The surface this binder covers is mostly helical. On the target, a PBP domain-containing protein from Cellvibrionales, it combines exposed aromatic rings and arginines with an acidic loop at one edge.

Target sequence: MRALPFLAWLAIVALSANASAEPILIHNPDLQGEDFSTRSLVKVYAMQKRVWSDGTAVRVFVMPDDSETHRQFVADYLRMQPYQLNRLWHRLVFSGTGTRPREVNSVKEMIEQVRNTPGAIGYIDSADAGAVDAAMKTGSDHE

Starting minibinder, 81 residues: SQLTLREVRRMIENFIRDLREDIEEERRAGRNSPAAKERFRRYLQFLINDLIKHVLKRTRGNPELQREFRRELREALRRLQ

Predicted structure:
């Protein structure tokens, strides 16, 4: 009679679920066919690209710059560090030519804002991917 | 993840290059009022503080690397002037 293997398996699965660190891009479900390449995303997150190809206003949502998900997203998708992106935003504010993106403080808020805001783009940790609809994910590999 | 000494040095080099570009652009803009100079000084201070915050977070547990970062950043900022 061997009930221990099942309980050990559950503990291993639970530990493995906490190991994910890969960021994934999410977007408003109505935002389809847009270019999410590194080059395009840099302009989007730098608040320089302000209109999507379909005419919808770009709405960028970010996590706090000291969060690990933010650092990984910026590194993986933009090929930047958070302080470099902060410099671009602060330059816009200093010059009066733009504003910082809206900051959200939870995965739940990120998902809610992106789901409900036309033109929205954001990101989550892949461990949270089950909380978003397939229409909110690109499914493509990022560079 | 934790930064290496080589990564810290590269970050300082990139940061100084970026600051030099900002300084040149401000000089070309010709804004010389006391208010404009103070606003630009605060802008530079914000960027410096933000880099320090970022590097110190990613070198937590390595005080020797933190000390080297602070020393090298200070020297690089002095030479920028």
């Amino acid at each position: 009679m061997r009930a221990l293997p099942f309980l050990a398996w559950l503990a291993i699965v639970a530990l493995s679920a906490n190991a994910s660190a890969e960021p994934i891009l999410i977007h408003n479900p109505d935002l389809q066919g847009e270019d999410f390449s590194t080059r395009s995303l840099v302009k989007v997150y730098a608040m320089q690209k302000r209109v999507w190809s379909d005419g919808t206003a770009v709405r960028v949502f970010v996590m706090p710059d000291d969060s690990e998900t933010h650092r990984q997203f910026v590194a993986d998708y933009l090929r930047m560090q958070p302080y470099q992106l902060n410099r671009l935003w602060h330059r816009l504010v200093f010059s009066g030519t733009g504003t910082r993106p809206r900051e959200v403080n939870s995965v739940k808020e990120m998902i809610e804002q992106v789901r409900n805001t036309p033109g929205a783009i954001g990101y989550i940790d892949s461990a949270d991917a089950g909380a978003v609809d397939a229409a909110m994910k690109t499914g493509s590999d990022h560079e | 993840s934790q930064l290496t000494l080589r990564e810290v040095r590269r970050m300082i080099e990139n940061f100084i290059r970026d600051l030099r570009e900002d300084i040149e652009e401000e000089r070309r803009a010709g804004r010389n009022s006391p208010a404009a100079k103070e606003r630009f000084r605060r802008y530079l201070q914000f960027l410096i503080n933000d880099l320090i915050k970022h590097v110190l977070k990613r070198t937590r547990g390595n005080p020797e690397l933190q000390r080297e970062f602070r020393r090298e950043l200070r020297e690089a900022l002095r030479r920028l002037q």

All structures and binding effects here are computed and would need experiments to confirm them. The starting design, for which no reliable bound arrangement is predicted, is our first working design.

## Mutant 1: H54L

The predicted effect of H54L is unfavorable for binding. Position 54 lies in the binder's second helix, and with neither histidine nor leucine does the binder settle convincingly on the target, so there are no trustworthy contacts to interpret.

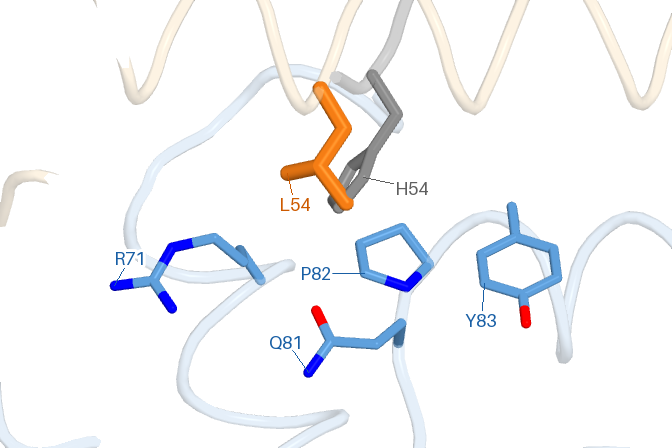
H54L near target R71, Q81, P82 and Y83, with the old side chain gray, the new one orange and target residues blue. Dashes in these pictures mark polar contacts in a single prediction; the text counts only contacts that most of the models share.

## Mutant 2: R39K/L51F

Following R39K/L51F, the complex is predicted to be more stable. A defined interface appears along the second helix, with K39 against target F94 and F51 against target Y83. Both the lysine's methylene chain and the phenyl ring suit aromatic partners, though we cannot divide the credit. This becomes the working design.

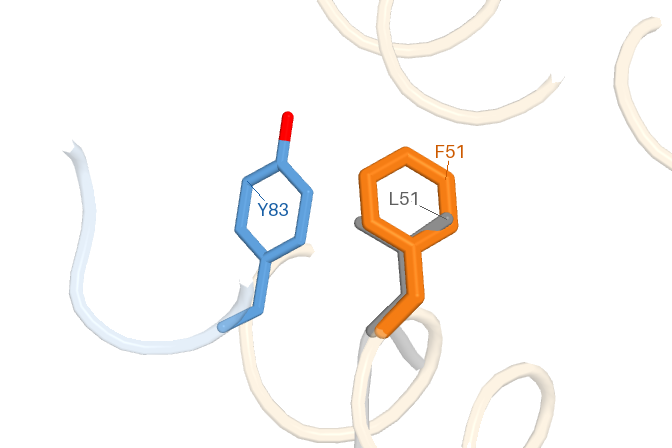
L51F beside target Y83.

## Mutant 3: Y43R/F46E

Y43R/F46E is predicted to rank far below the working design. Binder Y43 had rested against target H90, R91 and F94, and F46 against H90. With both rings replaced by charged groups, the model no longer places the binder reliably, presumably because this patch needs nonpolar cover.

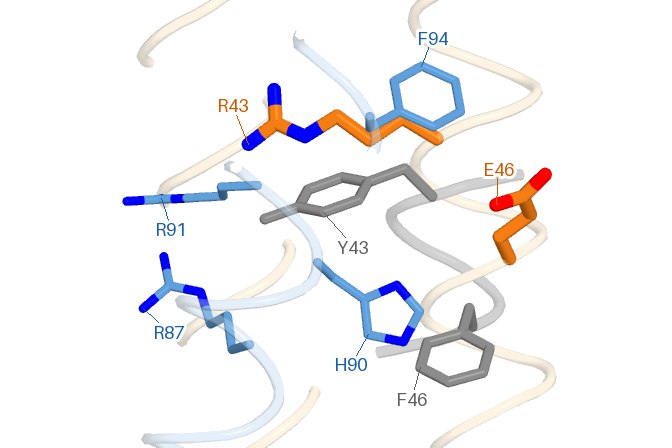
Y43R/F46E with target R87, H90, R91 and F94.

## Mutant 4: F46L/K53R

F46L/K53R is probably a better binder, by prediction. L46 only grazes target H90, where phenylalanine made fuller contact, and R53 loses the lysine's faint touch on target D65. The gains lie nearby: binder L47 meets H90, D50 moves its hydrogen bond from target N86 to H90, and K39 hydrogen-bonds to the F94 backbone. The helix may be seating better, and both substitutions carry forward.

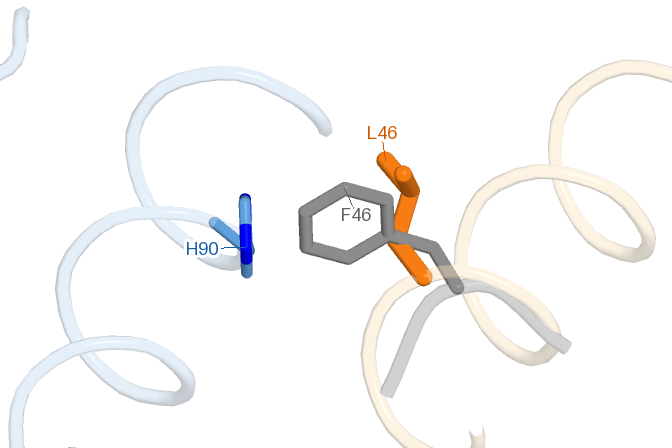
F46L beside target H90.

## Mutant 5: Y43F

Introducing Y43F is expected to lower binding. The ring still lies against target H90, R91 and F94, but binder D18, in the first helix, loses its salt bridge to target R87. The hydroxyl may help position the binder, although no hydrogen bond of its own is apparent.

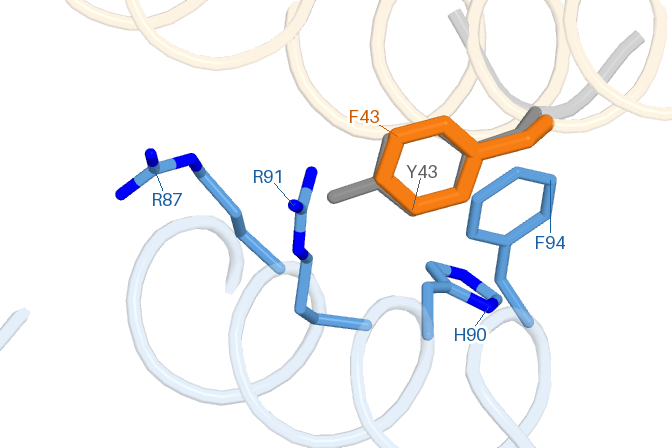
Y43F among target R87, H90, R91 and F94.

## Mutant 6: K39I/H54M

The computed effect of K39I/H54M is unfavorable. I39 still touches target F94 but cannot donate the lysine's hydrogen bond to its backbone. M54 keeps target Y83 and trades Q81 for P82, while binder D50 regains its bond to N86. The missing backbone bond is a plausible cost, but neither substitution is tested alone.

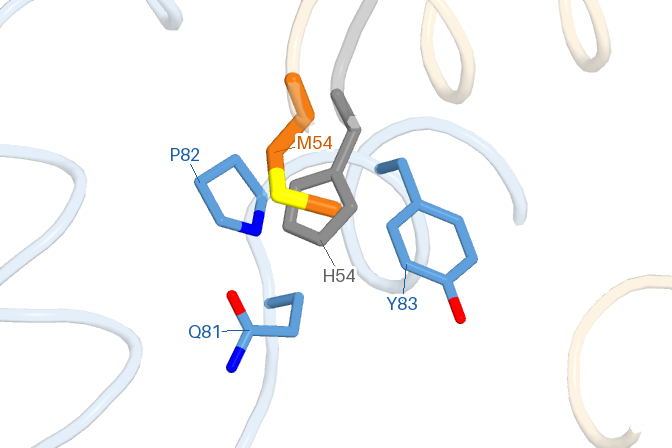
H54M with target Q81, P82 and Y83.

## Mutant 7: E25K

After E25K, the modelled complex is about equally stable. This first-helix glutamate formed a salt bridge with target R91, and lysine puts a positive charge there instead. That reversal costs surprisingly little, perhaps because flexible side chains can shed the repulsion into solvent. The working design keeps E25.

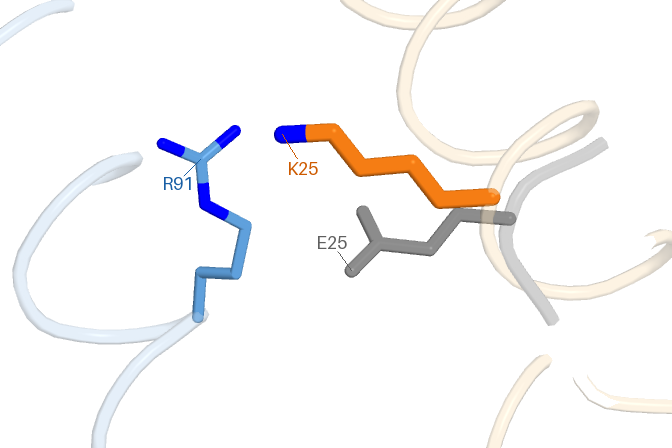
E25K beside target R91.

## Mutant 8: F40G

The prediction places F40G below the working design. Binder F40 lay against target F94, which glycine scarcely reaches, and the salt bridge from E25 to target R91 also disappears. Glycine likely both uncovers the target's ring and loosens the second helix.

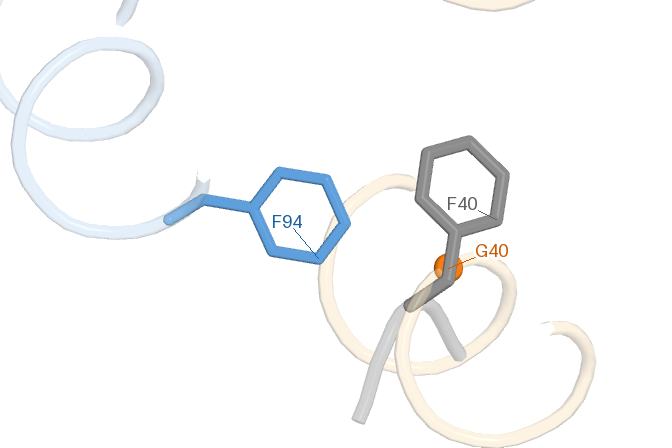
F40G next to target F94.

## Mutant 9: D18Q

D18Q models as a probably weaker binder. Binder D18 engaged target R87 through a salt bridge and a hydrogen bond involving backbone. Glutamine stays against the arginine but makes neither, suggesting that the negative charge matters here.

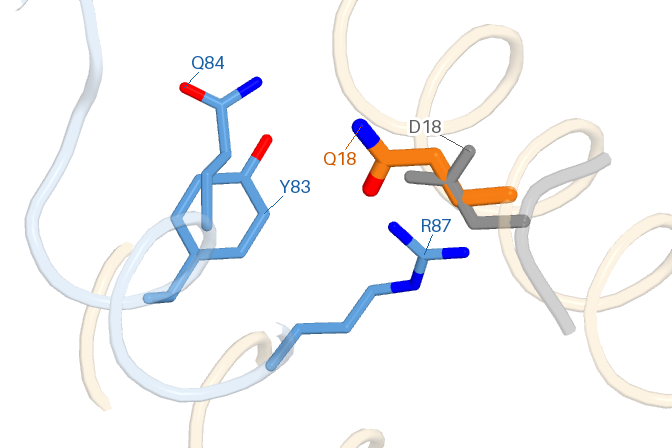
D18Q with target Y83, Q84 and R87.

## Mutant 10: F40P

Introducing F40P should, by prediction, lower binding sharply. The ring that met target F94 is gone, and no dependable complex emerges. Proline lacks the amide hydrogen a helix needs, so it may also distort the segment carrying binder K39 and Y43.

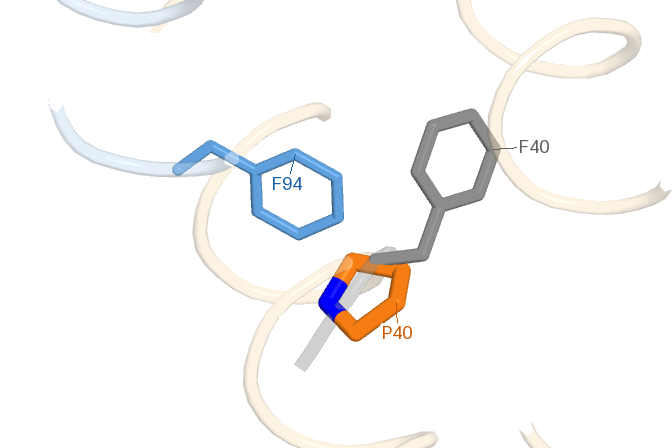
F40P near target F94.

## Mutant 11: Y43K

Y43K has a strongly unfavorable predicted effect. This time position 43 changes alone, and that is enough to leave the binder's placement uncertain. Lysine offers no broad ring to target H90, R91 and F94, and its charge would sit close to that of R91.

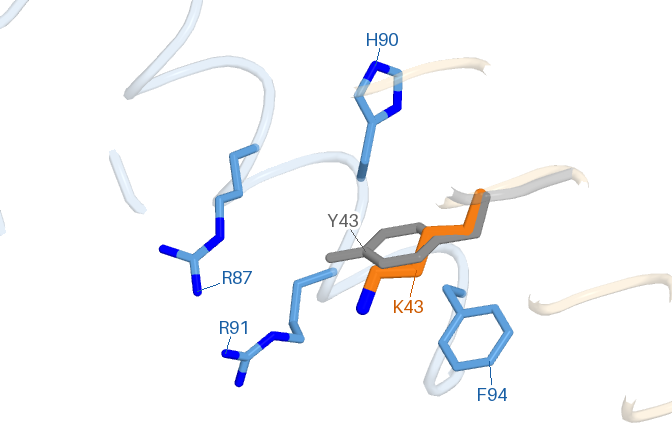
Y43K laid onto the working design's pose, with target R87, H90, R91 and F94.

## Mutant 12: E21K/Y43Q

Following E21K/Y43Q, the computed complex is much less stable. In the first helix, K21 abandons the glutamate's salt bridge to target R87. Q43 retains only F94 of the tyrosine's partners. Binder D22 now touches R91, but D18 loses its backbone hydrogen bond with R87. Either substitution could account for the decline.

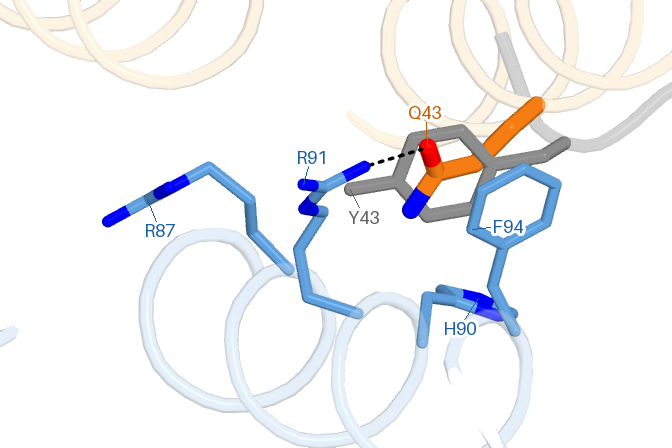
Y43Q with target R87, H90, R91 and F94.

## Mutant 13: E26I

E26I falls below the working design in the predictions. Glutamate and isoleucine both reach target F94 from the first helix, so the contacts do not explain the result. A greasier side chain beside an aromatic ring is not automatically a gain.

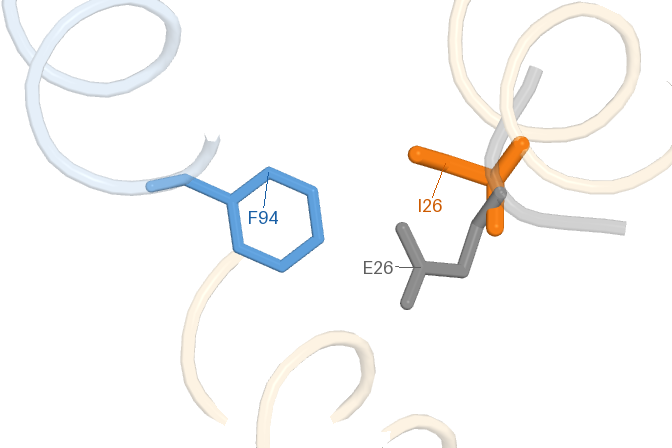
E26I beside target F94.

## Mutant 14: D18N/E25H

D18N/E25H is predicted to be a poorer binder. N18 still touches target R87 but loses the salt bridge and backbone hydrogen bond, while H25 lets go of target R91. Binder L46 sits closer to H90. Since D18Q was costly and E25K tolerated, position 18 is the likelier cause: even an amide of matching size seems a poor stand-in for aspartate.

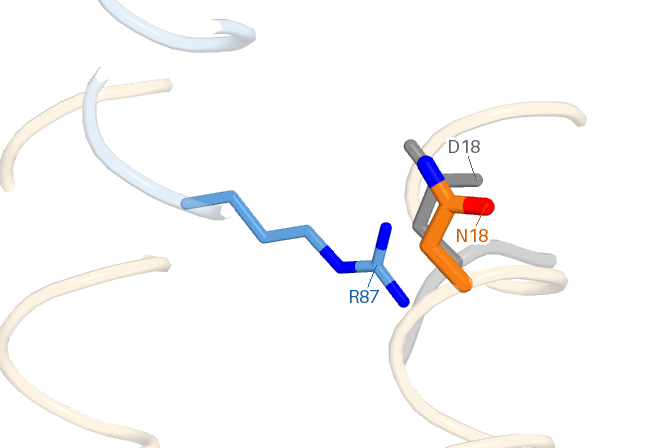
D18N next to target R87.

## Mutant 15: H54L

Introducing H54L into the present working design is predicted to raise binding greatly. Histidine touched target Q81 and Y83, whereas leucine fits among P82, Y83, D65 and D66, reaching the acidic loop. Binder M11 now meets Y83, L46 closes on H90 and D50 bonds to N86, although D18's backbone bond with R87 and E26's contact with F94 are lost.

The same substitution ranked worse in the starting design, so leucine apparently helps only once the rest of the helix is seated. This becomes the working design.

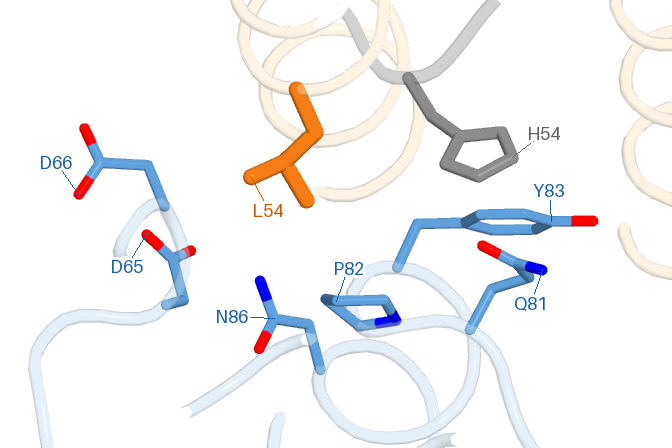
H54L among target D65, D66, Q81, P82, Y83 and N86.

## Mutant 16: Y43E/L46G

The modelled effect of Y43E/L46G is highly unfavorable. Both residues covered target H90, with Y43 also spanning R91 and F94, and without them the binder has no clear position. Glutamate might in principle pair with R91, but this combination strips away nonpolar surface and probably weakens the helix too.

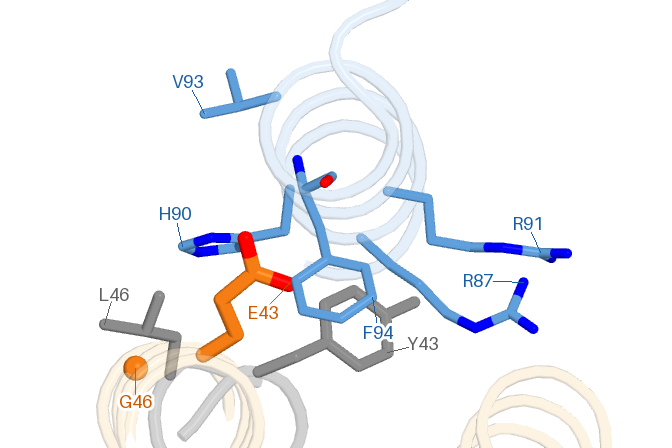
Y43E/L46G with target R87, H90, R91, V93 and F94.

## Mutant 17: F51L/R53K

With F51L/R53K, the complex is expected to be far less stable. L51 still touches target Y83. R53 had by now formed a salt bridge with target D65, which K53 preserves while also touching D66. Yet binder L54 loses both aspartates, and K57 loses its salt bridge to D66. These conservative reversions seem to shift this end of the helix, though we cannot say which is responsible.

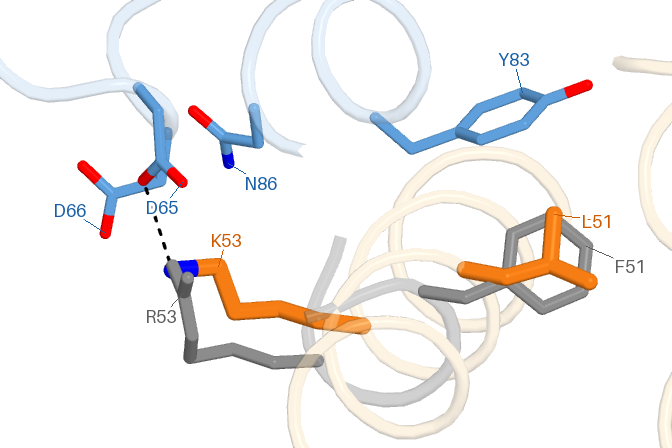
F51L/R53K with target D65, D66, Y83 and N86.

## Mutant 18: F40H

F40H comes out about level with the working design in predicted binding. Histidine lies against target F94 as phenylalanine did. Taken with the glycine and proline results, this suggests that a ring compatible with the helix is enough, even a polar one. The working design retains F40.

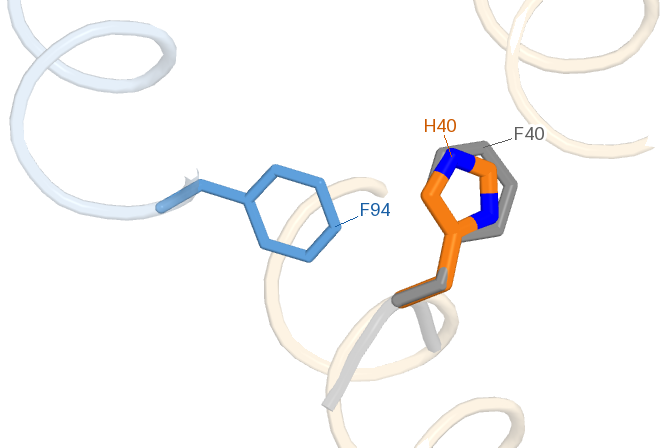
F40H beside target F94.

## Mutant 19: E21Q/L47F

E21Q/L47F is probably a much worse binder, according to the model. Q21 merely brushes target R87, where glutamate made a salt bridge. F47 keeps R87 but exchanges H90 for Y83, and binder M11 loses its own contact with Y83. The larger ring may crowd the interface, but its effect cannot be separated from the lost charge.

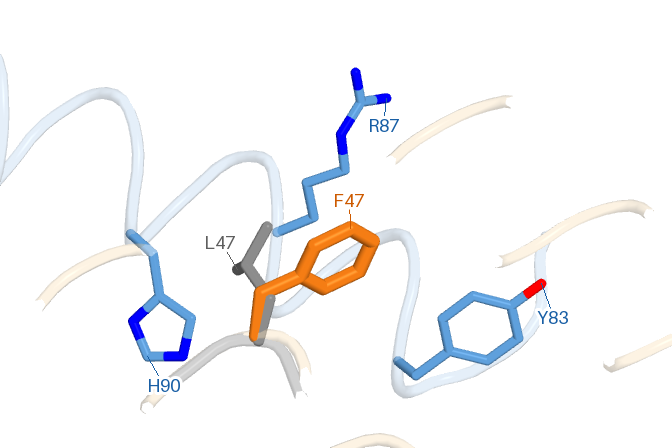
L47F among target Y83, R87 and H90.

## What this target wants

The best design is mutant 15, carrying R39K/F46L/L51F/K53R/H54L. It ranks far above the start in predicted binding, and its interface is modelled with confidence.

Final sequence: SQLTLREVRRMIENFIRDLREDIEEERRAGRNSPAAKEKFRRYLQLLINDFIRLVLKRTRGNPELQREFRRELREALRRLQ

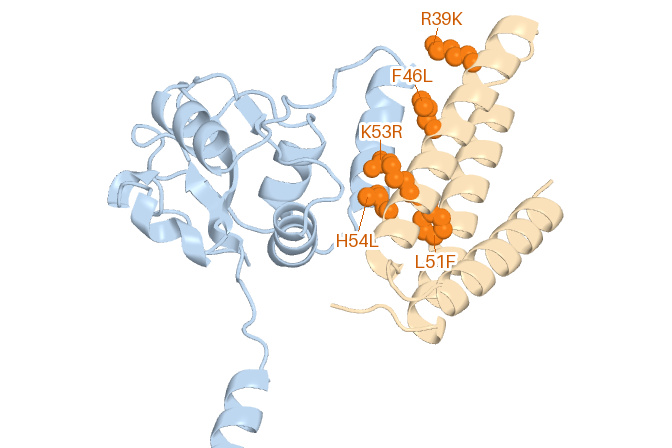
The final complex, with the target pale blue, the binder pale orange and side chains that differ from the start as orange spheres.

The predictions favor a second helix that lays rings and leucines along the target's aromatic residues. Tyrosine at binder position 43, spanning target H90, R91 and F94, outranks every replacement tried. F94 also takes a ring at position 40, either phenylalanine or histidine, and K39, which bonds to its backbone. L46 and L47 cover H90, while F51, L54 and the first helix's M11 and F15 surround Y83. Leucine at 54 has the largest isolated benefit, but it depends on the surrounding sequence.

Around this core, the models favor complementary charge. Binder D18, E21 and D22 pair with target R87, with the clearest evidence for D18, whereas the charge at 25 seems to matter little. Binder R53 and K57 pair with target D65 and D66, D50 hydrogen-bonds to N86 and H90, and R58 to Q81.

The predictions argue against losing the tyrosine at 43, putting glycine or proline at 40, neutralizing D18, or placing isoleucine at 26. Less certainly, because they come from paired substitutions, they discourage removing the charge at 21 or 39, enlarging L47, and reverting F51 and R53.